Tuning a minibinder against an acyl-CoA thioester hydrolase

The target is an acyl-CoA thioester hydrolase from Bacteroidales, or possibly one domain of it: MNPLNIPDLSLFHHSTPIQIRFNDVDVLGHVNNTVYFCFYDTGKAHYMQAVEGRTIDWQHVDAVIANIDCAFMAPILFQEKIEVLTTCSAIHDKSFRLLQIIREADTKQIKSMCESVMVHFDPASGRPTPIDPGWREAVEKFEGRVIPSEKK

The starting design is a 64-residue minibinder: MSINEELFIRITYLGPLTEKEKEFAKKQREEFAEKKIKKYFTKKIRVRIYFPDGDYLEVEVKND

Folding the sequences together gives this model.
Amino acid sequence: MNPLNIPDLSLFHHSTPIQIRFNDVDVLGHVNNTVYFCFYDTGKAHYMQAVEGRTIDWQHVDAVIANIDCAFMAPILFQEKIEVLTTCSAIHDKSFRLLQIIREADTKQIKSMCESVMVHFDPASGRPTPIDPGWREAVEKFEGRVIPSEKK
Amino acid sequence: MSINEELFIRITYLGPLTEKEKEFAKKQREEFAEKKIKKYFTKKIRVRIYFPDGDYLEVEVKND
Repeated sequence: MNPLNIPDLSLFHHSTPIQIRFNDVDVLGHVNNTVYFCFYDTGKAHYMQAVEGRTIDWQHVDAVIANIDCAFMAPILFQEKIEVLTTCSAIHDKSFRLLQIIREADTKQIKSMCESVMVHFDPASGRPTPIDPGWREAVEKFEGRVIPSEKK
Repeated sequence: MSINEELFIRITYLGPLTEKEKEFAKKQREEFAEKKIKKYFTKKIRVRIYFPDGDYLEVEVKND
């Protein structure tokens, strides 16, 4: 991911509103940068539930994060209304890429961008396994577009 | 059973940082990696942080 290239925001059809907690703010008056990853993880969870049309089965988790590429662009202040945007940018054989943005919901000011590689796996063996074509269909239906098999 | 041997996290700061802010970022990432290693089903987390001046630092946490 090139953090100087803002992605086309029309690609995003999912938003997760974030409640900032008092304990999220550090001594500089800003949301602690490690907390941004908690916001991204919350966004991932809600996105996946929306795409799949069901709640997560925590006993049978079949995707893990293998890579995170994150840019911090502006501080988040306690009083700001924050949302996480999530879209799927590519679906490979055994992995997929999620593209996410944290922004202020009213001004649309971008605070951070993140691209993650998620690996699909068999929970019993712990080995990567091919992504089900039905899952690709669900993502493409949710996004209203064909999802590339390779990152452009 | 762990399915990843390593999770690599690349972090890029796009605004200027003081030396205090750089040291704080390093400490935050060590703490983050220690807290997240079990949640992310991985044996090792490696975090590389790039600063606006082109310098970087790296931290590593292993799950023993």

Every structure and every effect on binding here is a computer prediction, with nothing measured in the lab.

The binder lays its first strand alongside a target strand, making backbone hydrogen bonds to target I68, C70 and F72. Binder L7 rests on target I65, A66 and N67, while binder I9 and I11 meet target F37. The binder's first helix lies across target T34, F37 and D41. Each mutant is compared with the parent sequence, meaning the best design so far.

Problem: What's the binding verdict on L7E?

Solution: Unfavorable, with much weaker binding predicted. Leucine covers target I65, A66 and N67, but with glutamate the binder cannot be placed reliably. Burying a charge against this largely nonpolar patch is probably costly.

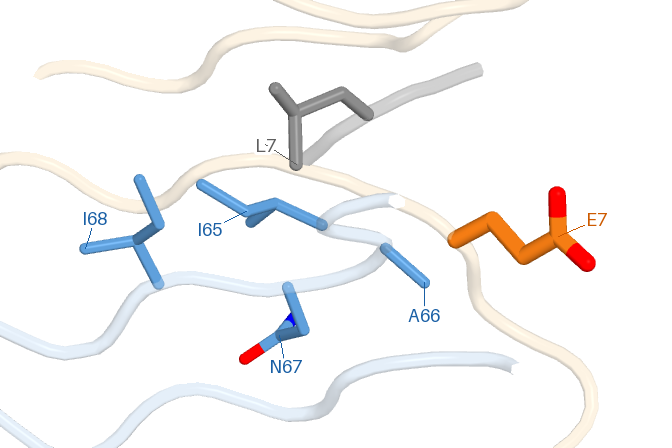
L7E laid onto the parent's pose, with the old side chain gray, the new one orange and target I65, A66, N67 and I68 blue. Throughout, dashed lines are the polar contacts of just the one model drawn; the description keeps to bonds found in a majority of the models.

Problem: Does L7R favor or disfavor binding?

Solution: It is predicted to disfavor binding. Leucine's packing again gives way to an uncertain pose. Since both charges do worse, the site seems to prefer an uncharged side chain.

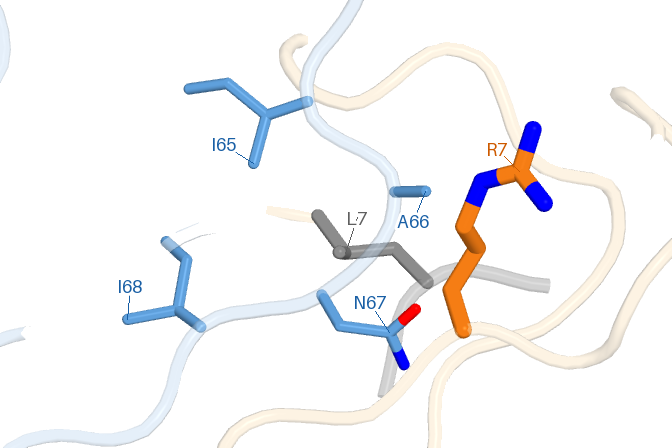
L7R beside target I65, A66, N67 and I68.

Problem: Is the mutant with N4L and L14A a stronger binder than the parent sequence?

Solution: No, it is predicted to be equivalent, and neither replacement is kept. Binder N4 has no steady partner, whereas leucine reaches target V64 and A66. Binder A14 preserves leucine's contacts with target P3 and M73 and the backbone bond to F72. The replacements could each be neutral, or they could cancel.

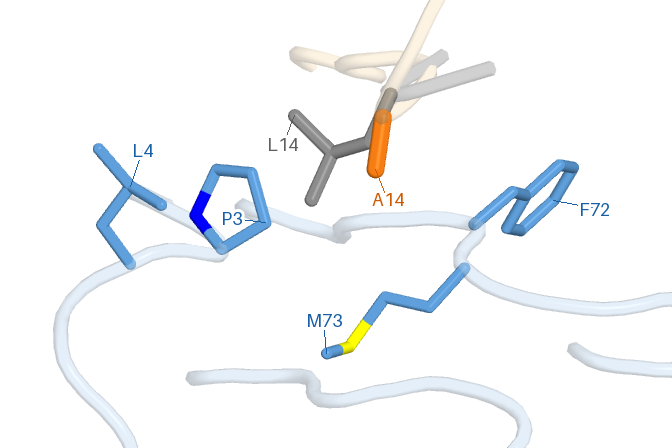
L14A beside target P3, L4, F72 and M73.

Problem: What would you expect from I9K together with R10L?

Solution: Expect much weaker binding. In the parent sequence, binder I9 sits against target F37 and I68, and binder R10 pairs with the target strand beside D69. The mutant has no dependable pose. Lysine in a hydrophobic site is a plausible cause, but losing arginine next to an aspartate may also matter.

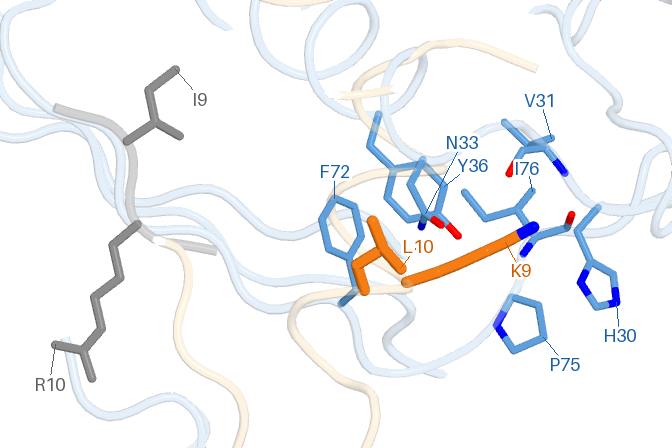
I9K and R10L laid onto the parent's pose, with target residues including N33, Y36 and F72.

Problem: What's the verdict on Y40R?

Solution: Unfavorable, with weaker binding predicted. This helix tyrosine hydrogen-bonds to target D41 and leans on D41 and I65, while arginine leaves the pose uncertain. Arginine could in principle pair with aspartate, so the ring's packing may be what is missed.

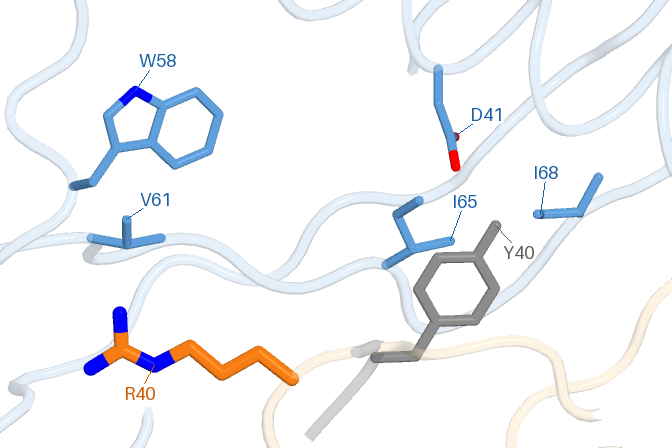
Y40R with target D41, W58, V61, I65 and I68.

Problem: Does T12L help or hinder binding?

Solution: It hinders binding in the prediction. Threonine nestles against target P3 and A71 while its backbone bonds to C70 and F72. No clear arrangement emerges with leucine, whose longer, forked side chain may fit this strand position poorly.

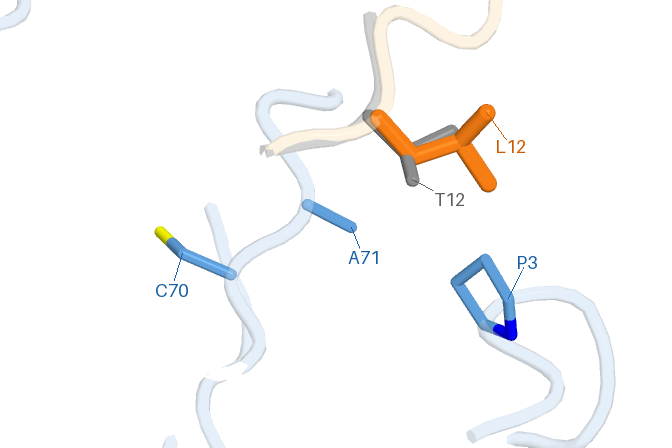
T12L beside target P3, C70 and A71.

Problem: Is the G15L mutant a stronger binder than the parent sequence?

Solution: Yes, it is predicted to be stronger, and G15L is carried forward. The loop glycine has no steady target contact, and leucine only grazes target M73, A74 and P75. Such light contact hardly explains the gain, though replacing a flexible glycine may also steady the loop.

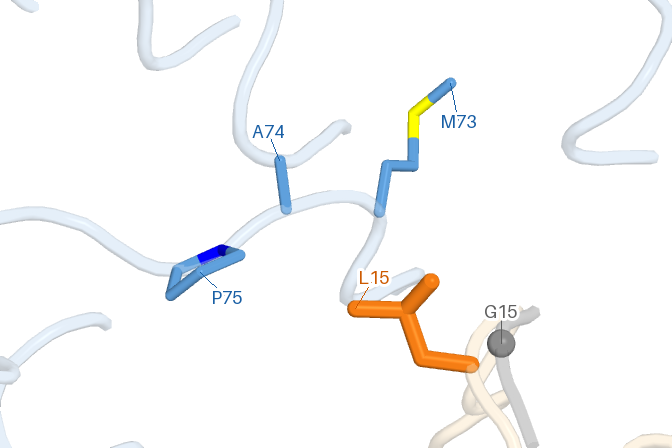
G15L beside target M73, A74 and P75.

Problem: What would you expect if R29W were applied?

Solution: Expect much stronger binding, and R29W joins the parent sequence. From the binder helix, arginine lies against target N33, T34 and F72. Tryptophan keeps these partners and adds F37. Elsewhere, binder F24 gains target V27, while hydrogen bonds to target N67 and N33 and a salt bridge to D69 disappear. The benefit may owe as much to removing a charge near aromatic residues as to adding the ring.

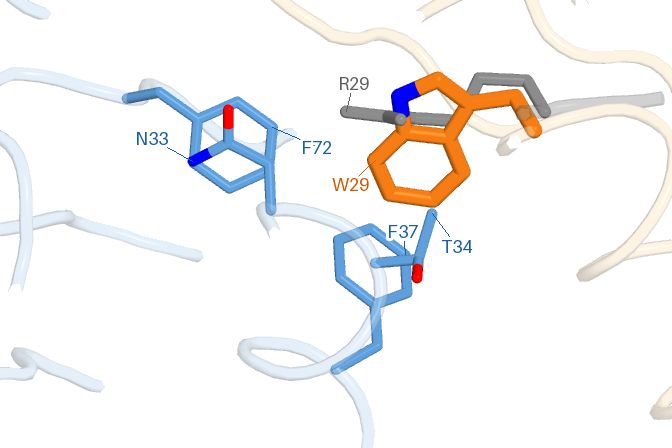
R29W beside target N33, T34, F37 and F72.

Problem: What's the binding verdict on F8L?

Solution: Indifferent, with no real change predicted, so F8 stays. Both residues make the same backbone hydrogen bond to target I68, which suggests that this strand position works mainly through its main chain.

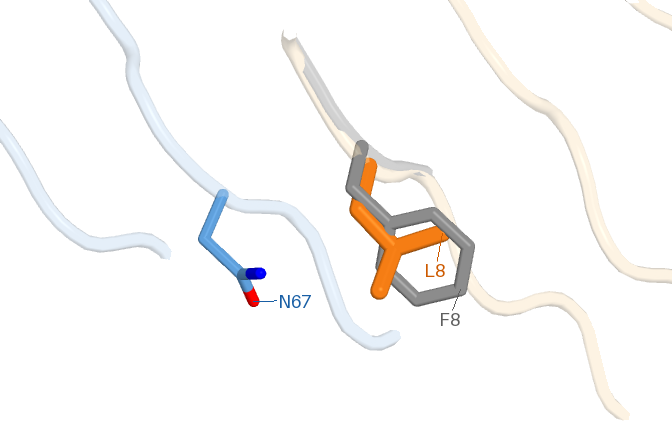
F8L beside target N67.

Problem: Do T12I and L14I together favor or disfavor binding?

Solution: They are predicted to do neither, and are not kept. The backbone bonds persist, binder I12 adds contact with target P3 and A71, and binder I14 adds packing against target F72. Binder R10 also gains a hydrogen bond to the backbone of target M1 and a salt bridge to D69. Extra contacts need not make a better design.

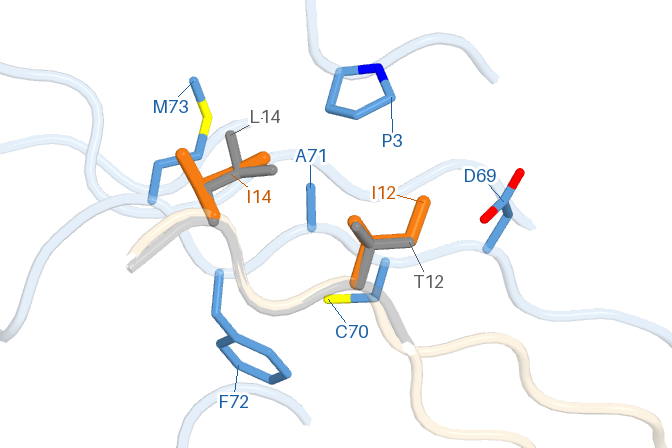
T12I and L14I with target residues including P3, A71, F72 and M73.

Problem: Is the W29T mutant a stronger binder than the parent sequence?

Solution: No, its computed binding is equivalent, and W29 stays. Threonine merely brushes target T34, giving up tryptophan's broad contact with N33, F37 and F72. The bonds to target N67 and D69 return, and binder Q28 settles against target N32, which may compensate. This fits the idea that losing arginine supplies part of the earlier gain.

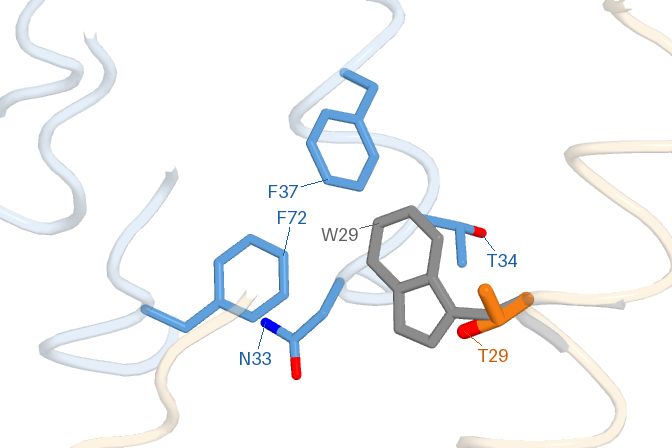
W29T beside target N33, T34, F37 and F72.

Problem: What should we expect from I9W?

Solution: Expect much weaker binding. Isoleucine fits against target F37 and I68, but the tryptophan mutant finds no convincing pose. Hydrophobicity alone seems insufficient, probably because the large ring cannot fit beside the paired strands.

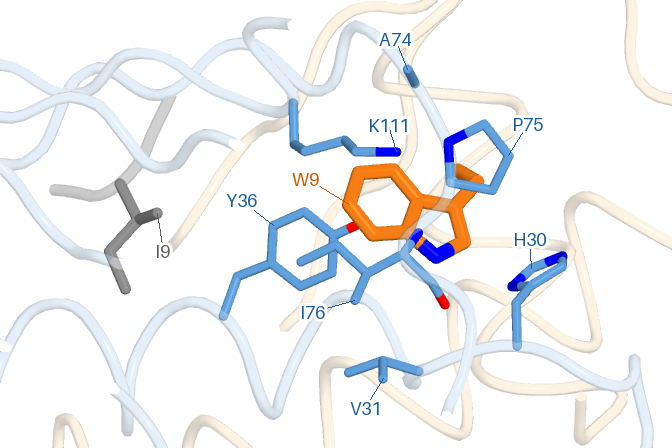
I9W laid onto the parent's pose, with target residues including H30, V31, Y36 and P75.

Problem: What's the verdict on L7Y?

Solution: Unfavorable, with a large predicted loss of binding. Tyrosine touches the same target stretch as leucine, I65 through I68. However, binder I9 loses target I68, binder F24 loses target D26, and binder Y40 loses target I65. The bulkier ring may nudge the rest of the interface out of place.

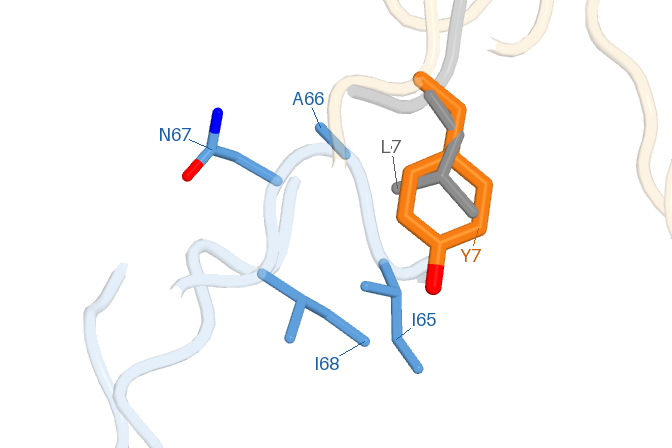
L7Y beside target I65, A66, N67 and I68.

Problem: Does W29Y favor or disfavor binding?

Solution: It disfavors binding as modelled. Of tryptophan's target partners, tyrosine keeps only T34. Binder Y13 regains its hydrogen bond to target N33, while binder Y40 loses target I65. Threonine also sheds contacts here without a penalty, so lost packing at this position does not explain the result alone.

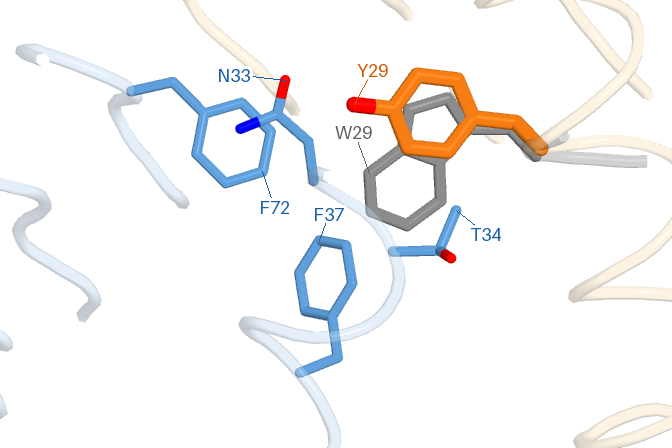
W29Y beside target N33, T34, F37 and F72.

Problem: Does the F32I mutant bind more strongly than the parent sequence?

Solution: No, it is predicted to be weaker. The helix phenylalanine covers target T34 and F37, whereas isoleucine reaches only T34. Binder F24 also loses target D26, V27 and L28, although the strand gains contacts with target N67 and A71. The ring's reach to F37 may help seat the whole helix.

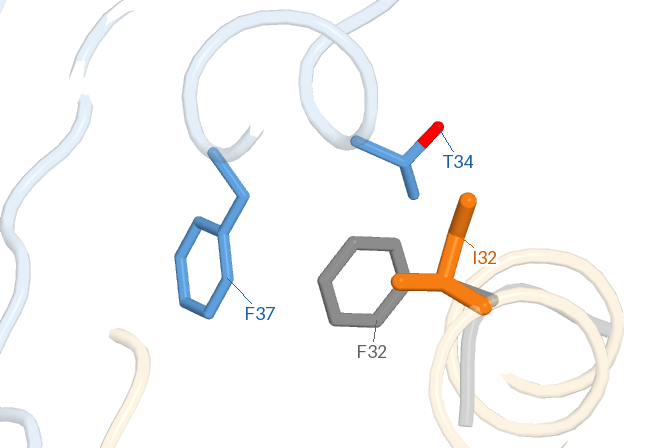
F32I beside target T34 and F37.

Problem: What would you expect from combining I3T and T12S?

Solution: Expect roughly unchanged binding, so neither is kept. Binder I3 lies on target V64, F121 and G126, while threonine has no lasting contact. Binder S12 retains the backbone bonds and picks up target A71. The packing at position 3 appears dispensable, at least in this combination.

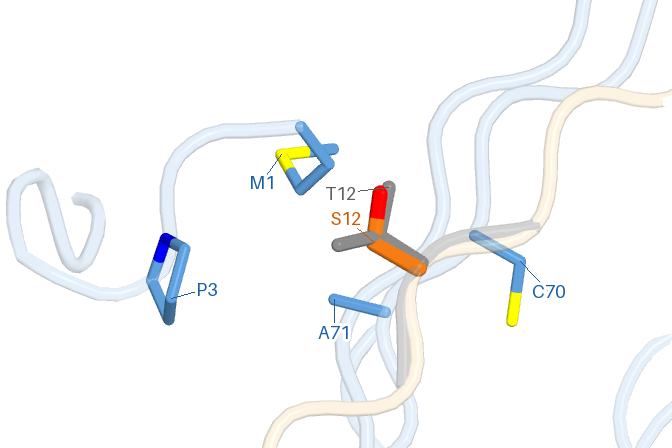
T12S beside target M1, P3, C70 and A71.

Problem: What's the binding verdict on L14A with Q28K?

Solution: Favorable, with stronger binding predicted, and both enter the parent sequence. Alanine keeps the contacts with target P3, M73 and F72. On the helix, glutamine only skims target N32 and T34, whereas lysine rests against N32. Binder T12 also gains target A71. Lysine's closer fit may help, but neither replacement is tried alone, so the credit belongs to the pair.

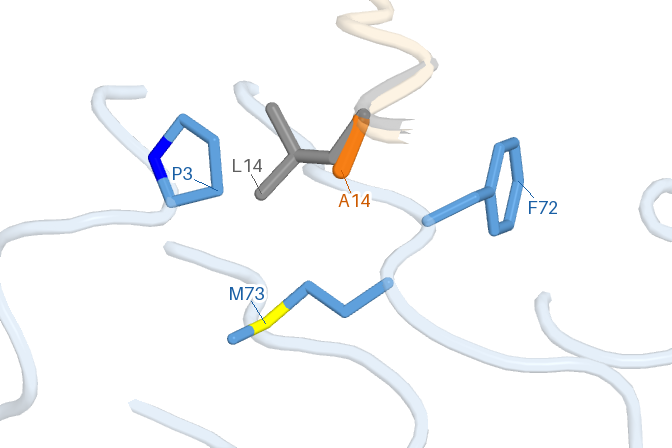
L14A beside target P3, F72 and M73.

Problem: Does F41Q help or hinder binding?

Solution: It does neither in the prediction, and F41 stays. The loop phenylalanine contacts target V64, while glutamine makes only glancing contact with V64 and F121. This packing seems to contribute little.

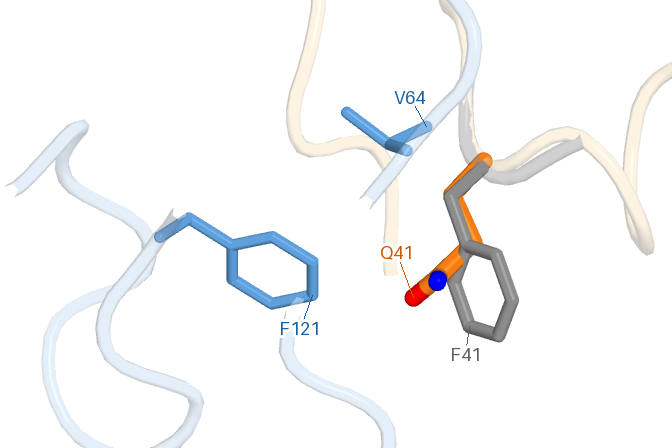
F41Q beside target V64 and F121.

Problem: Is the mutant with N4L and F8L a stronger binder than the parent sequence?

Solution: No, it is predicted to be much weaker, and its pose is unresolved. In the parent sequence, binder N4 now hydrogen-bonds to the backbone of target I65, and binder F8 pairs with target I68. Each replacement has appeared in a neutral mutant of an earlier parent. The asparagine's bond may have become important, or the replacements may be harmful together.

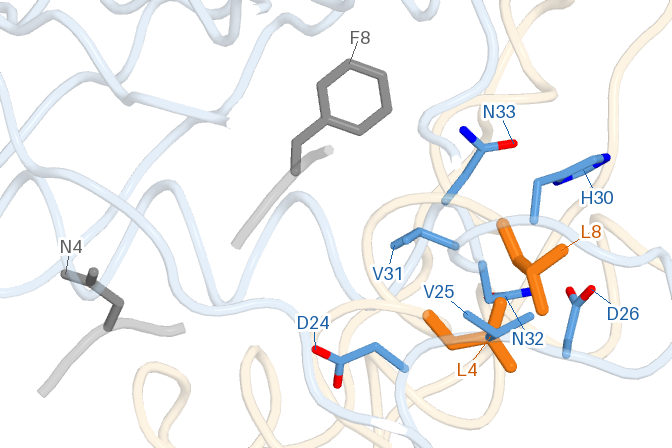
N4L and F8L laid onto the parent's pose, with target residues including D26, H30, N32 and N33.

The best design carries L14A, G15L, Q28K and R29W. Its interface is modelled with confidence, and its predicted binding is far better than that of the starting design.

Its sequence is: MSINEELFIRITYALPLTEKEKEFAKKKWEEFAEKKIKKYFTKKIRVRIYFPDGDYLEVEVKND

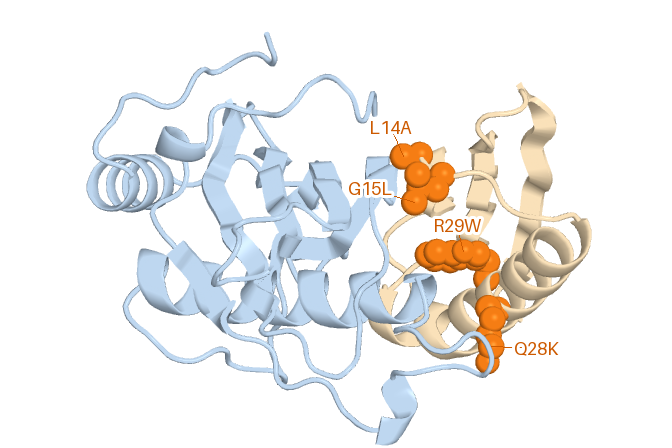
The final complex, with the target pale blue, the binder pale orange and the side chains that differ from the start as orange spheres.

The predictions favor a binder that pairs a strand with target I68, C70 and F72 through the backbone of binder positions 8, 10, 12 and 14. Between those anchors, they favor medium-sized aliphatic side chains: leucine at 7 against target I65 through I68, and isoleucine at 9 against target F37 and I68. Binder I11 and Y13 extend the packing to target F72, though neither is varied. Alanine suffices at 14, and leucine is preferred to glycine at 15.

On the binder helix, the predictions favor phenylalanine at 32 over target T34 and F37, and tyrosine at 40, which combines packing with a hydrogen bond to target D41. Position 29 does well with tryptophan and about equally well with threonine. Lysine at 28, beside target N32, is favored in combination with alanine at 14.

The choices to avoid, by these predictions, are a charge or a large ring at 7, tryptophan at 9, leucine at 12, arginine or tyrosine at 29, isoleucine at 32 and arginine at 40. They also argue against I9K with R10L, and against adding N4L and F8L together to the final design.